# Shaping a minibinder around a loop tryptophan

A tryptophan on a loop of the target, flanked by helices rich in charged residues, is the landmark of this site. The target is a bacterial protein containing a creatinase N-terminal domain, and the binder is a helical design of 73 residues.

Target sequence: MRGKEKDEEMKSKRATSIEHRITVLGQKIKKEKIEAFLIKGTENVSYLSHYWIEGEILLSSRDKFFITTSLFAEEAKSRLNGWQIVIQKDSFEKTISEICKKLRGKRVGFEASHFSFAEYERLRKIKEVEWVPFSGLIESQRAIKDVGELTCIEERKLLK

Starting binder: MSKKEELKKVLELISELADEGVDPDETMQVFNENMSKYDPKDVLDVMLELMKSSPKKSFIHVVYKMYKRAYNQ

Computed backbone of the complex, before any changes:
């Protein structure tokens, strides 16, 4: 019973943390007058999705897209409840272009520090949206530690 | 137990906590603290071994890429 109650508490705190992080980011991008935000940085993707699954995020006011490959799609679908899992079949930019059809005429932010020049040149060929560069937006959010259960790792005997 | 066997056990435990949904920033902190106790070449070797034996474990794939990038700098 104690283990079951602890597991349910952990699930509840995780769900709340994910929703909070998404809400905070959404408020930040709204203040910047952008309708969606493309996240590529590995640490930032894990921070927002709460899981360590290789992929990228396109976040808007209505949709949470998690873009990954077929290798990790099954795990993403099983873990990321409430996310729209998009499987990249060709290039990353082609996948983003298909999603951007829903964003025609909108301003879409992206984390410039996580794109090479070549990657950005391919991204900007997607003319349906206006690409708006940002640096450090999510990192500054991550610097403000929300309450988590770090002690769960130590209590689960990782460092005995 | 050898240092590499110890390291494998530590990585597997961190991977289990990541799978259970422990906060990623806290998991990364524990990962960094524990990996600093080992030779970076051993850490990379054991991660490669784990990726071969568990090819769909995304946590190891993700941290390997980050760790290798940092090591190569």
């Amino acid at each position: 019973m104690r283990g079951k109650e602890k597991d349910e508490e952990m699930k509840s705190k995780r769900a709340t943390s994910i929703e909070h992080r998404i809400t905070v980011l959404g408020q930040k991008i709204k203040k910047e007058k952008i309708e969606a935000f493309l996240i590529k940085g590995t640490e930032n993707v894990s921070y927002l999705s709460h899981y360590w699954i290789e992929g990228e995020i396109l976040l808007s006011s209505r949709d949470k897209f998690f873009i990954t490959t077929s290798l990790f799609a099954e795990e993403a679908k099983s873990r990321l409840n409430g996310w729209q899992i998009v499987i990249q079949k060709d290039s990353f930019e082609k996948t983003i272009s298909e999603i951007c059809k829903k964003l025609r005429g909108k301003r879409v932010g992206f984390e410039a520090s996580h794109f090479s020049f070549a990657e950005y040149e391919r991204l900007r060929k997607i003319k349906e949206v206006e690409w708006v560069p940002f640096s450090g937006l999510i990192e500054s959010q991550r610097a403000i530690k929300d309450v988590g259960e770090l002690t769960c790792i130590e209590e689960r005997k990782l460092l005995k | 137990m050898s240092k590499k066997e110890e390291l494998k056990k530590v990585l597997e435990l961190i991977s289990e906590l990541a799978d259970e949904g422990v906060d990623p920033d806290e998991t990364m902190q524990v990962f960094n603290e524990n990996m600093s106790k080992y030779d970076p070449k051993d850490v990379l070797d054991v991660m490669l071994e784990l990726m071969k034996s568990s090819p769909k474990k995304s946590f190891i794939h993700v941290v390997y890429k980050m760790y290798k990038r940092a090591y190569n700098q």

Nothing here is measured in a laboratory: all structures and binding effects are computed predictions. Each step mutates the parent, meaning the best design so far, and is judged against it.

## Step 1

Q: What does S53->E do in the binder's third helix?

A: It outperforms the parent in silico and is carried forward. Neither serine nor glutamate holds a lasting contact with the target. Binder S58 does rearrange, gaining contact with target I53 and the backbone of E54, and bonding to E75 through backbone instead. Any benefit seems indirect.

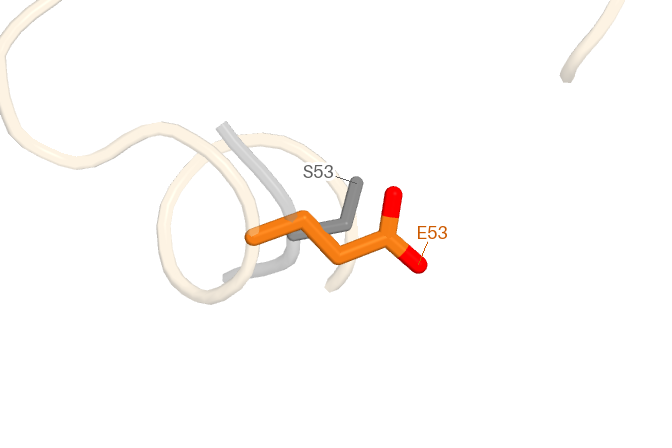
S53->E, with no target residue near enough to draw; close-ups show old side chains in gray, new ones in orange and target residues in blue. Dashes in these pictures mark polar contacts in a single prediction; some don't hold up in repeat predictions, and the text doesn't count them.

## Step 2

Q: How does L17->A fare in the first helix?

A: The calculation disfavors it. Leucine rests against target R156, which alanine hardly reaches, and binder A18 and T27 also lose contact with target W52. A longer nonpolar side chain probably helps by covering the arginine's hydrocarbon stem.

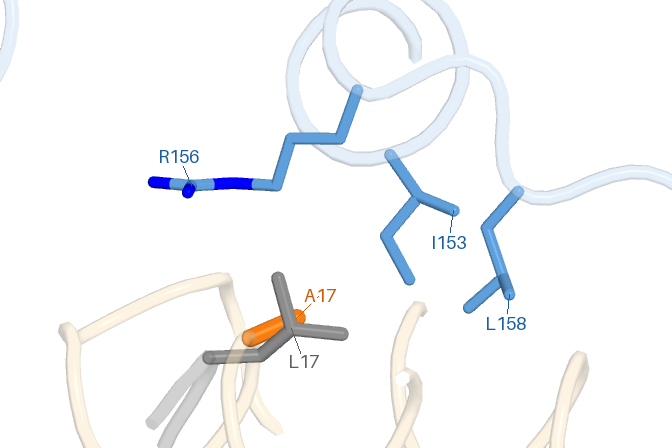
L17->A beside target I153, R156 and L158.

## Step 3

Q: What happens with D19->E in the first helix and D25->L in the second?

A: Computed binding is about level, so the parent stays. Binder position 19 keeps its backbone hydrogen bond to target R79 but loses the salt bridge. Position 25 trades a salt bridge with target R142, and a nearby like charge at E149, for packing against Y47 and E149. Gains and losses may cancel.

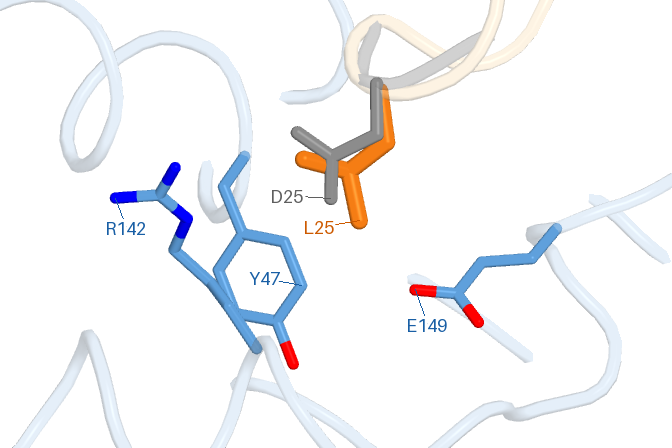
D25->L with target Y47, R142 and E149.

## Step 4

Q: What comes of pairing K56->Y, in a loop, with K65->R, in the fourth helix?

A: The pair underperforms in silico. Either residue at binder position 56 only grazes the target. Arginine at 65 keeps the salt bridge to target E54 but not lysine's packing, and binder S58 loses its hold on target I53 and E54. The two mutations cannot be judged separately.

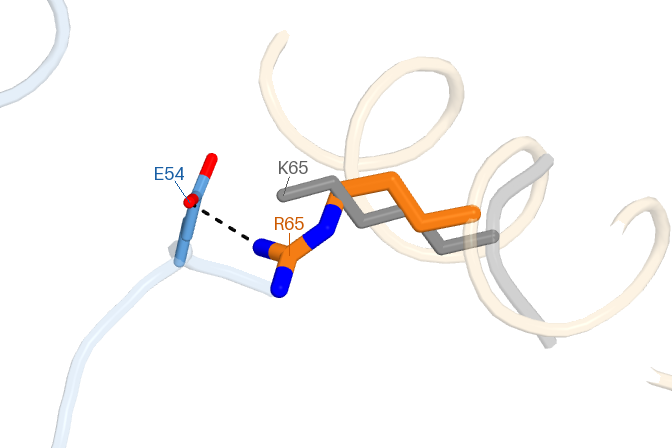
K65->R next to target E54.

## Step 5

Q: Does L13->I matter in the first helix?

A: The calculation sees little difference, and the parent is retained. Isoleucine lies against target L159 as leucine does, in keeping with their similar size and nonpolar character.

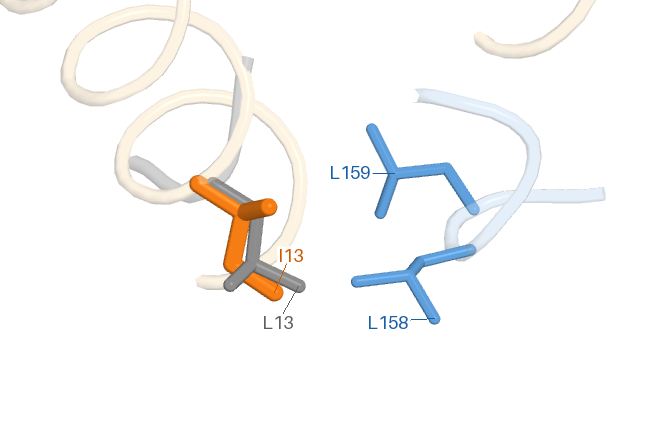
L13->I near target L158 and L159.

## Step 6

Q: What is the effect of F59->Y in the fourth helix?

A: It ties with the parent in silico and is not kept. Both rings lean on target W52, and the hydrogen bond between the two backbones persists. The added hydroxyl finds no evident partner on the target.

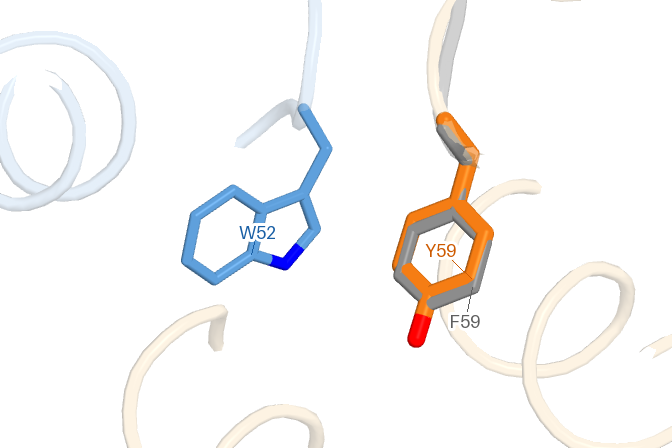
F59->Y against target W52.

## Step 7

Q: How does the design respond to V30->A in the second helix with S58->L in the fourth?

A: Computed binding goes down sharply. Binder V30 only brushes target I153 and L159, and alanine loses even that. Binder S58 hydrogen-bonds to the backbone of target W52 and E54 and nestles against I53 and F72, whereas leucine touches only E75, and the binder shifts. Losing the hydroxyl is a likely cause, though neither mutation is tested alone.

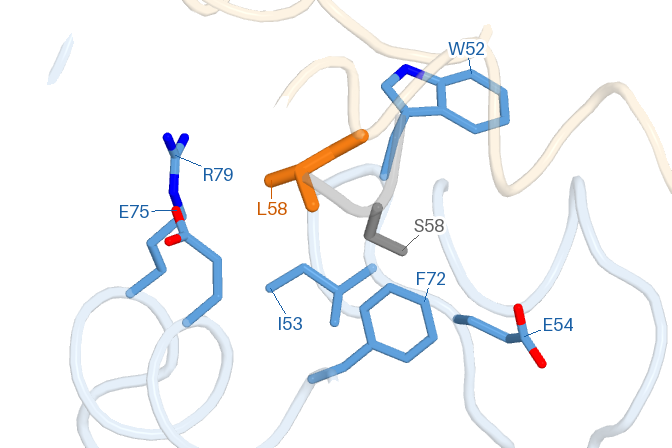
S58->L among target W52, I53, E54, F72, E75 and R79.

## Step 8

Q: What does T27->K bring to the second helix?

A: The result is neutral by the score, and the parent stands. Threonine sits against target W52, while lysine scarcely meets it. Binder P24 gains a backbone hydrogen bond to W52, which may offset the lost packing.

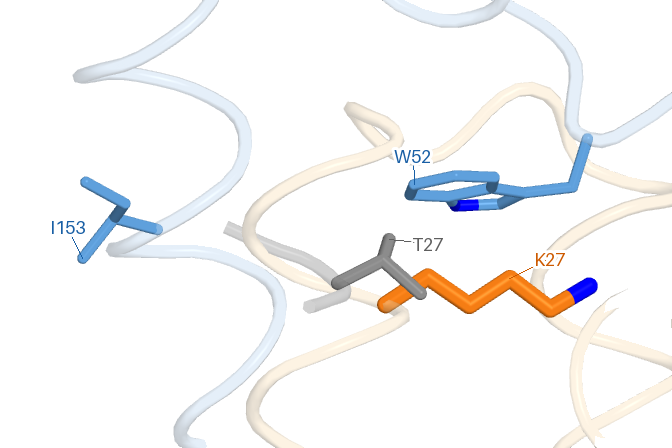
T27->K with target W52 and I153.

## Step 9

Q: What about L13->E in the first helix?

A: This mutation is computed to be favorable and joins the parent. Leucine's contact with target L159 disappears, and glutamate forms no stable replacement. The contacts do not explain the gain, but they suggest that nonpolar packing here is dispensable.

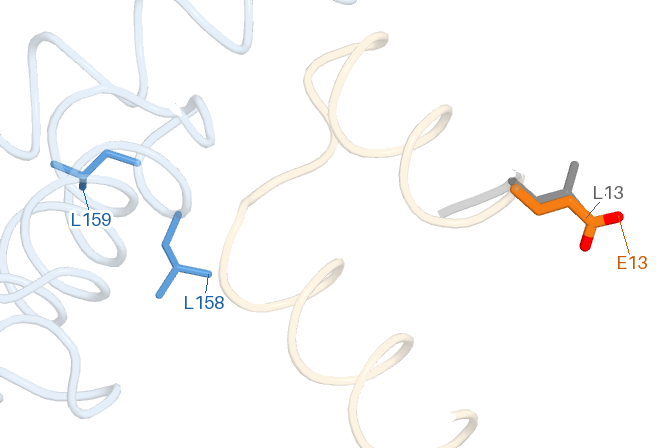
L13->E near target L158 and L159.

## Step 10

Q: How does A18->F turn out in the first helix?

A: It is inferior by the score. Alanine touches target W52, and phenylalanine reaches Y51 as well, but neighboring binder D19 loses its backbone hydrogen bond to target R79. The ring may be too bulky for the helix to sit as before.

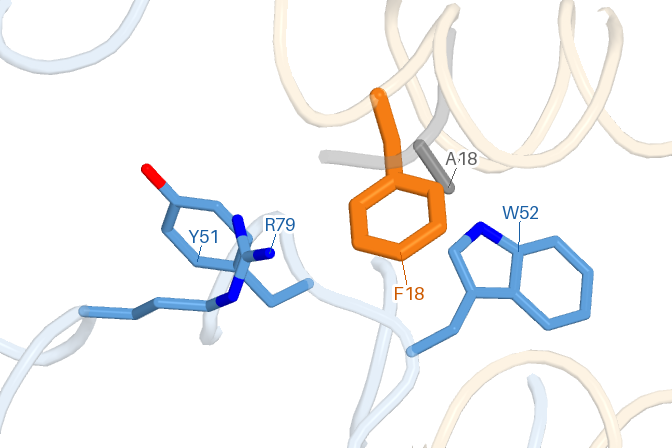
A18->F with target Y51, W52 and R79, the old binder overlaid on the new pose.

## Step 11

Q: What follows from V62->M in the fourth helix?

A: Computed binding hardly moves, so valine stays. Methionine keeps valine's contacts with target W52, I53 and E54 and extends to T42, while binder D19 loses its salt bridge to target R79. There appears to be room for a longer nonpolar chain, with no net reward.

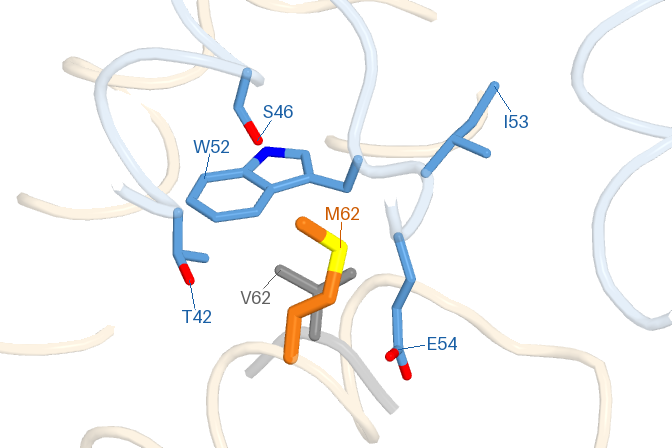
V62->M among target T42, S46, W52, I53 and E54.

## Step 12

Q: What does the charge reversal E20->K do in the first helix?

A: It performs much like the parent in silico and is set aside. Both residues hydrogen-bond to target R14 through their backbone, an interaction available whatever the side chain's charge.

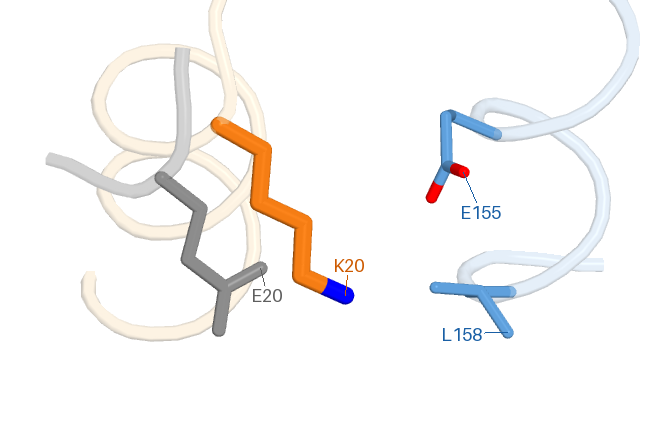
E20->K near target E155 and L158.

## Step 13

Q: How does P24->Y play out at the start of the second helix?

A: The calculation strongly disfavors it. Proline tucks against target S46, H50 and W52. Tyrosine exchanges H50 for Y47, the binder moves, and its links to target R14, R142 and the E54 backbone break. The spot probably needs a compact residue, and proline also suits a helix's first turn.

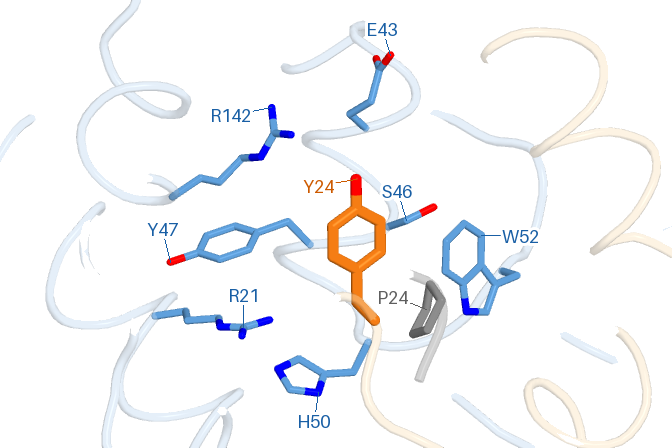
P24->Y surrounded by target R21, E43, S46, Y47, H50, W52 and R142.

## Step 14

Q: Does D19->L change anything in the first helix?

A: Computed binding is essentially unchanged, and the parent remains. Leucine gives up the salt bridge to target R79 and removes a like charge near E75, while the backbone bond to R79 survives. As in step 3, the salt bridge looks expendable.

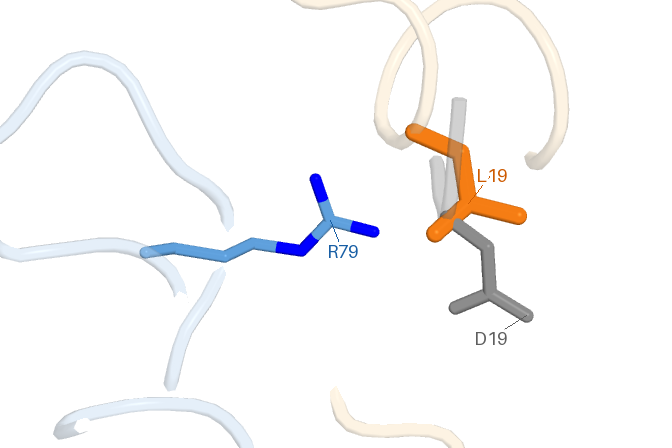
D19->L beside target R79.

## Step 15

Q: What do D25->L and T27->I do together in the second helix?

A: Computed binding goes up, and both mutations enter the parent. Binder L25 replaces the salt bridge to target R142 with packing against R142 and Y47. Binder I27 touches target W52 as threonine does, and binder V63 now meets it too. More nonpolar cover plausibly suits these aromatic rings. D25->L gives no net gain alongside D19->E in step 3, and T27->I is never tested alone, so the credit belongs to the pair.

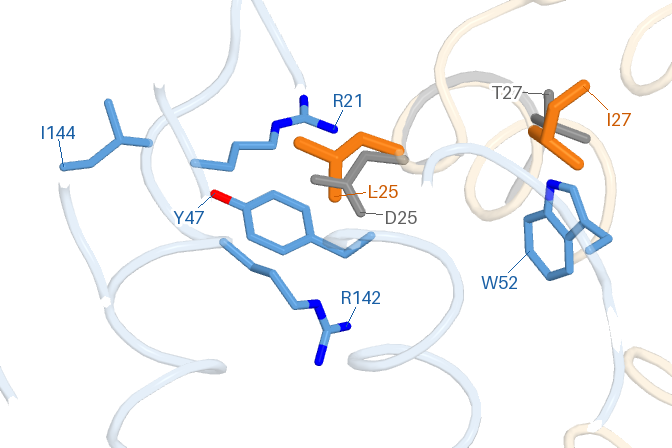
D25->L and T27->I with target R21, Y47, W52, R142 and I144, the old binder overlaid on the new pose.

## Step 16

Q: What is the result of D23->E in the loop before the second helix?

A: It is computed to be unfavorable. Both acids form a salt bridge with target R21, but the longer glutamate brings its charge near target E149, and binder L25 loses contact with target R142. Repulsion between the acids is a likely reason.

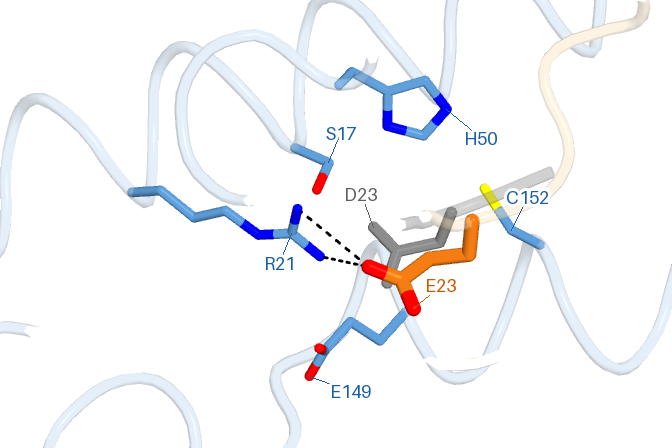
D23->E among target S17, R21, H50, E149 and C152.

## What the target wants

The best design comes from step 15 and carries L13->E, D25->L, T27->I and S53->E. It is far superior to the starting binder by the score, and its interface is predicted with confidence.

Final binder: MSKKEELKKVLEEISELADEGVDPLEIMQVFNENMSKYDPKDVLDVMLELMKESPKKSFIHVVYKMYKRAYNQ

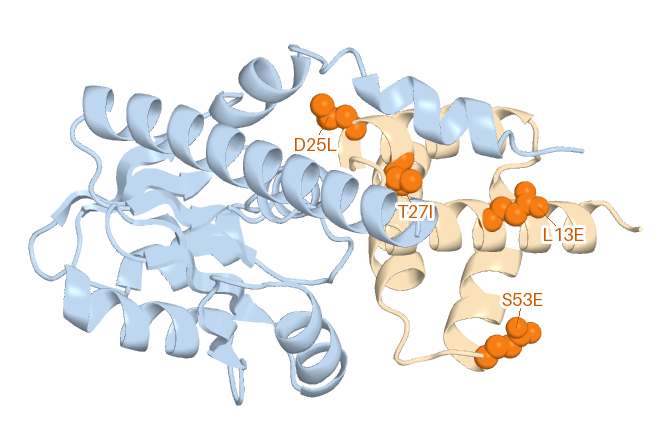
The final complex, with the target in pale blue, the binder in pale orange and the side chains that differ from the start as orange spheres.

The predictions favor a nonpolar cradle for target W52, built from binder P24, I27, M28, F59, V62, V63 and M66. Tyrosine at 59 and methionine at 62 are tolerated without gain. Beside the cradle, binder S58 supplies a small hydrogen-bonding side chain for the target's loop backbone.

Around the edge, the calculation prefers binder L17 against target R156, the short acid D23 facing target R21, and L25, introduced with I27, against target Y47 and R142. Glutamates at binder positions 13 and 53 are favored for reasons the contacts leave open, while the charges at 19 and 20 appear to matter little.

The predictions argue against large rings at binder positions 18 and especially 24, alanine at 17 and a longer acid at 23. They also disfavor the pairs K56->Y with K65->R and, most strongly of the two, V30->A with S58->L.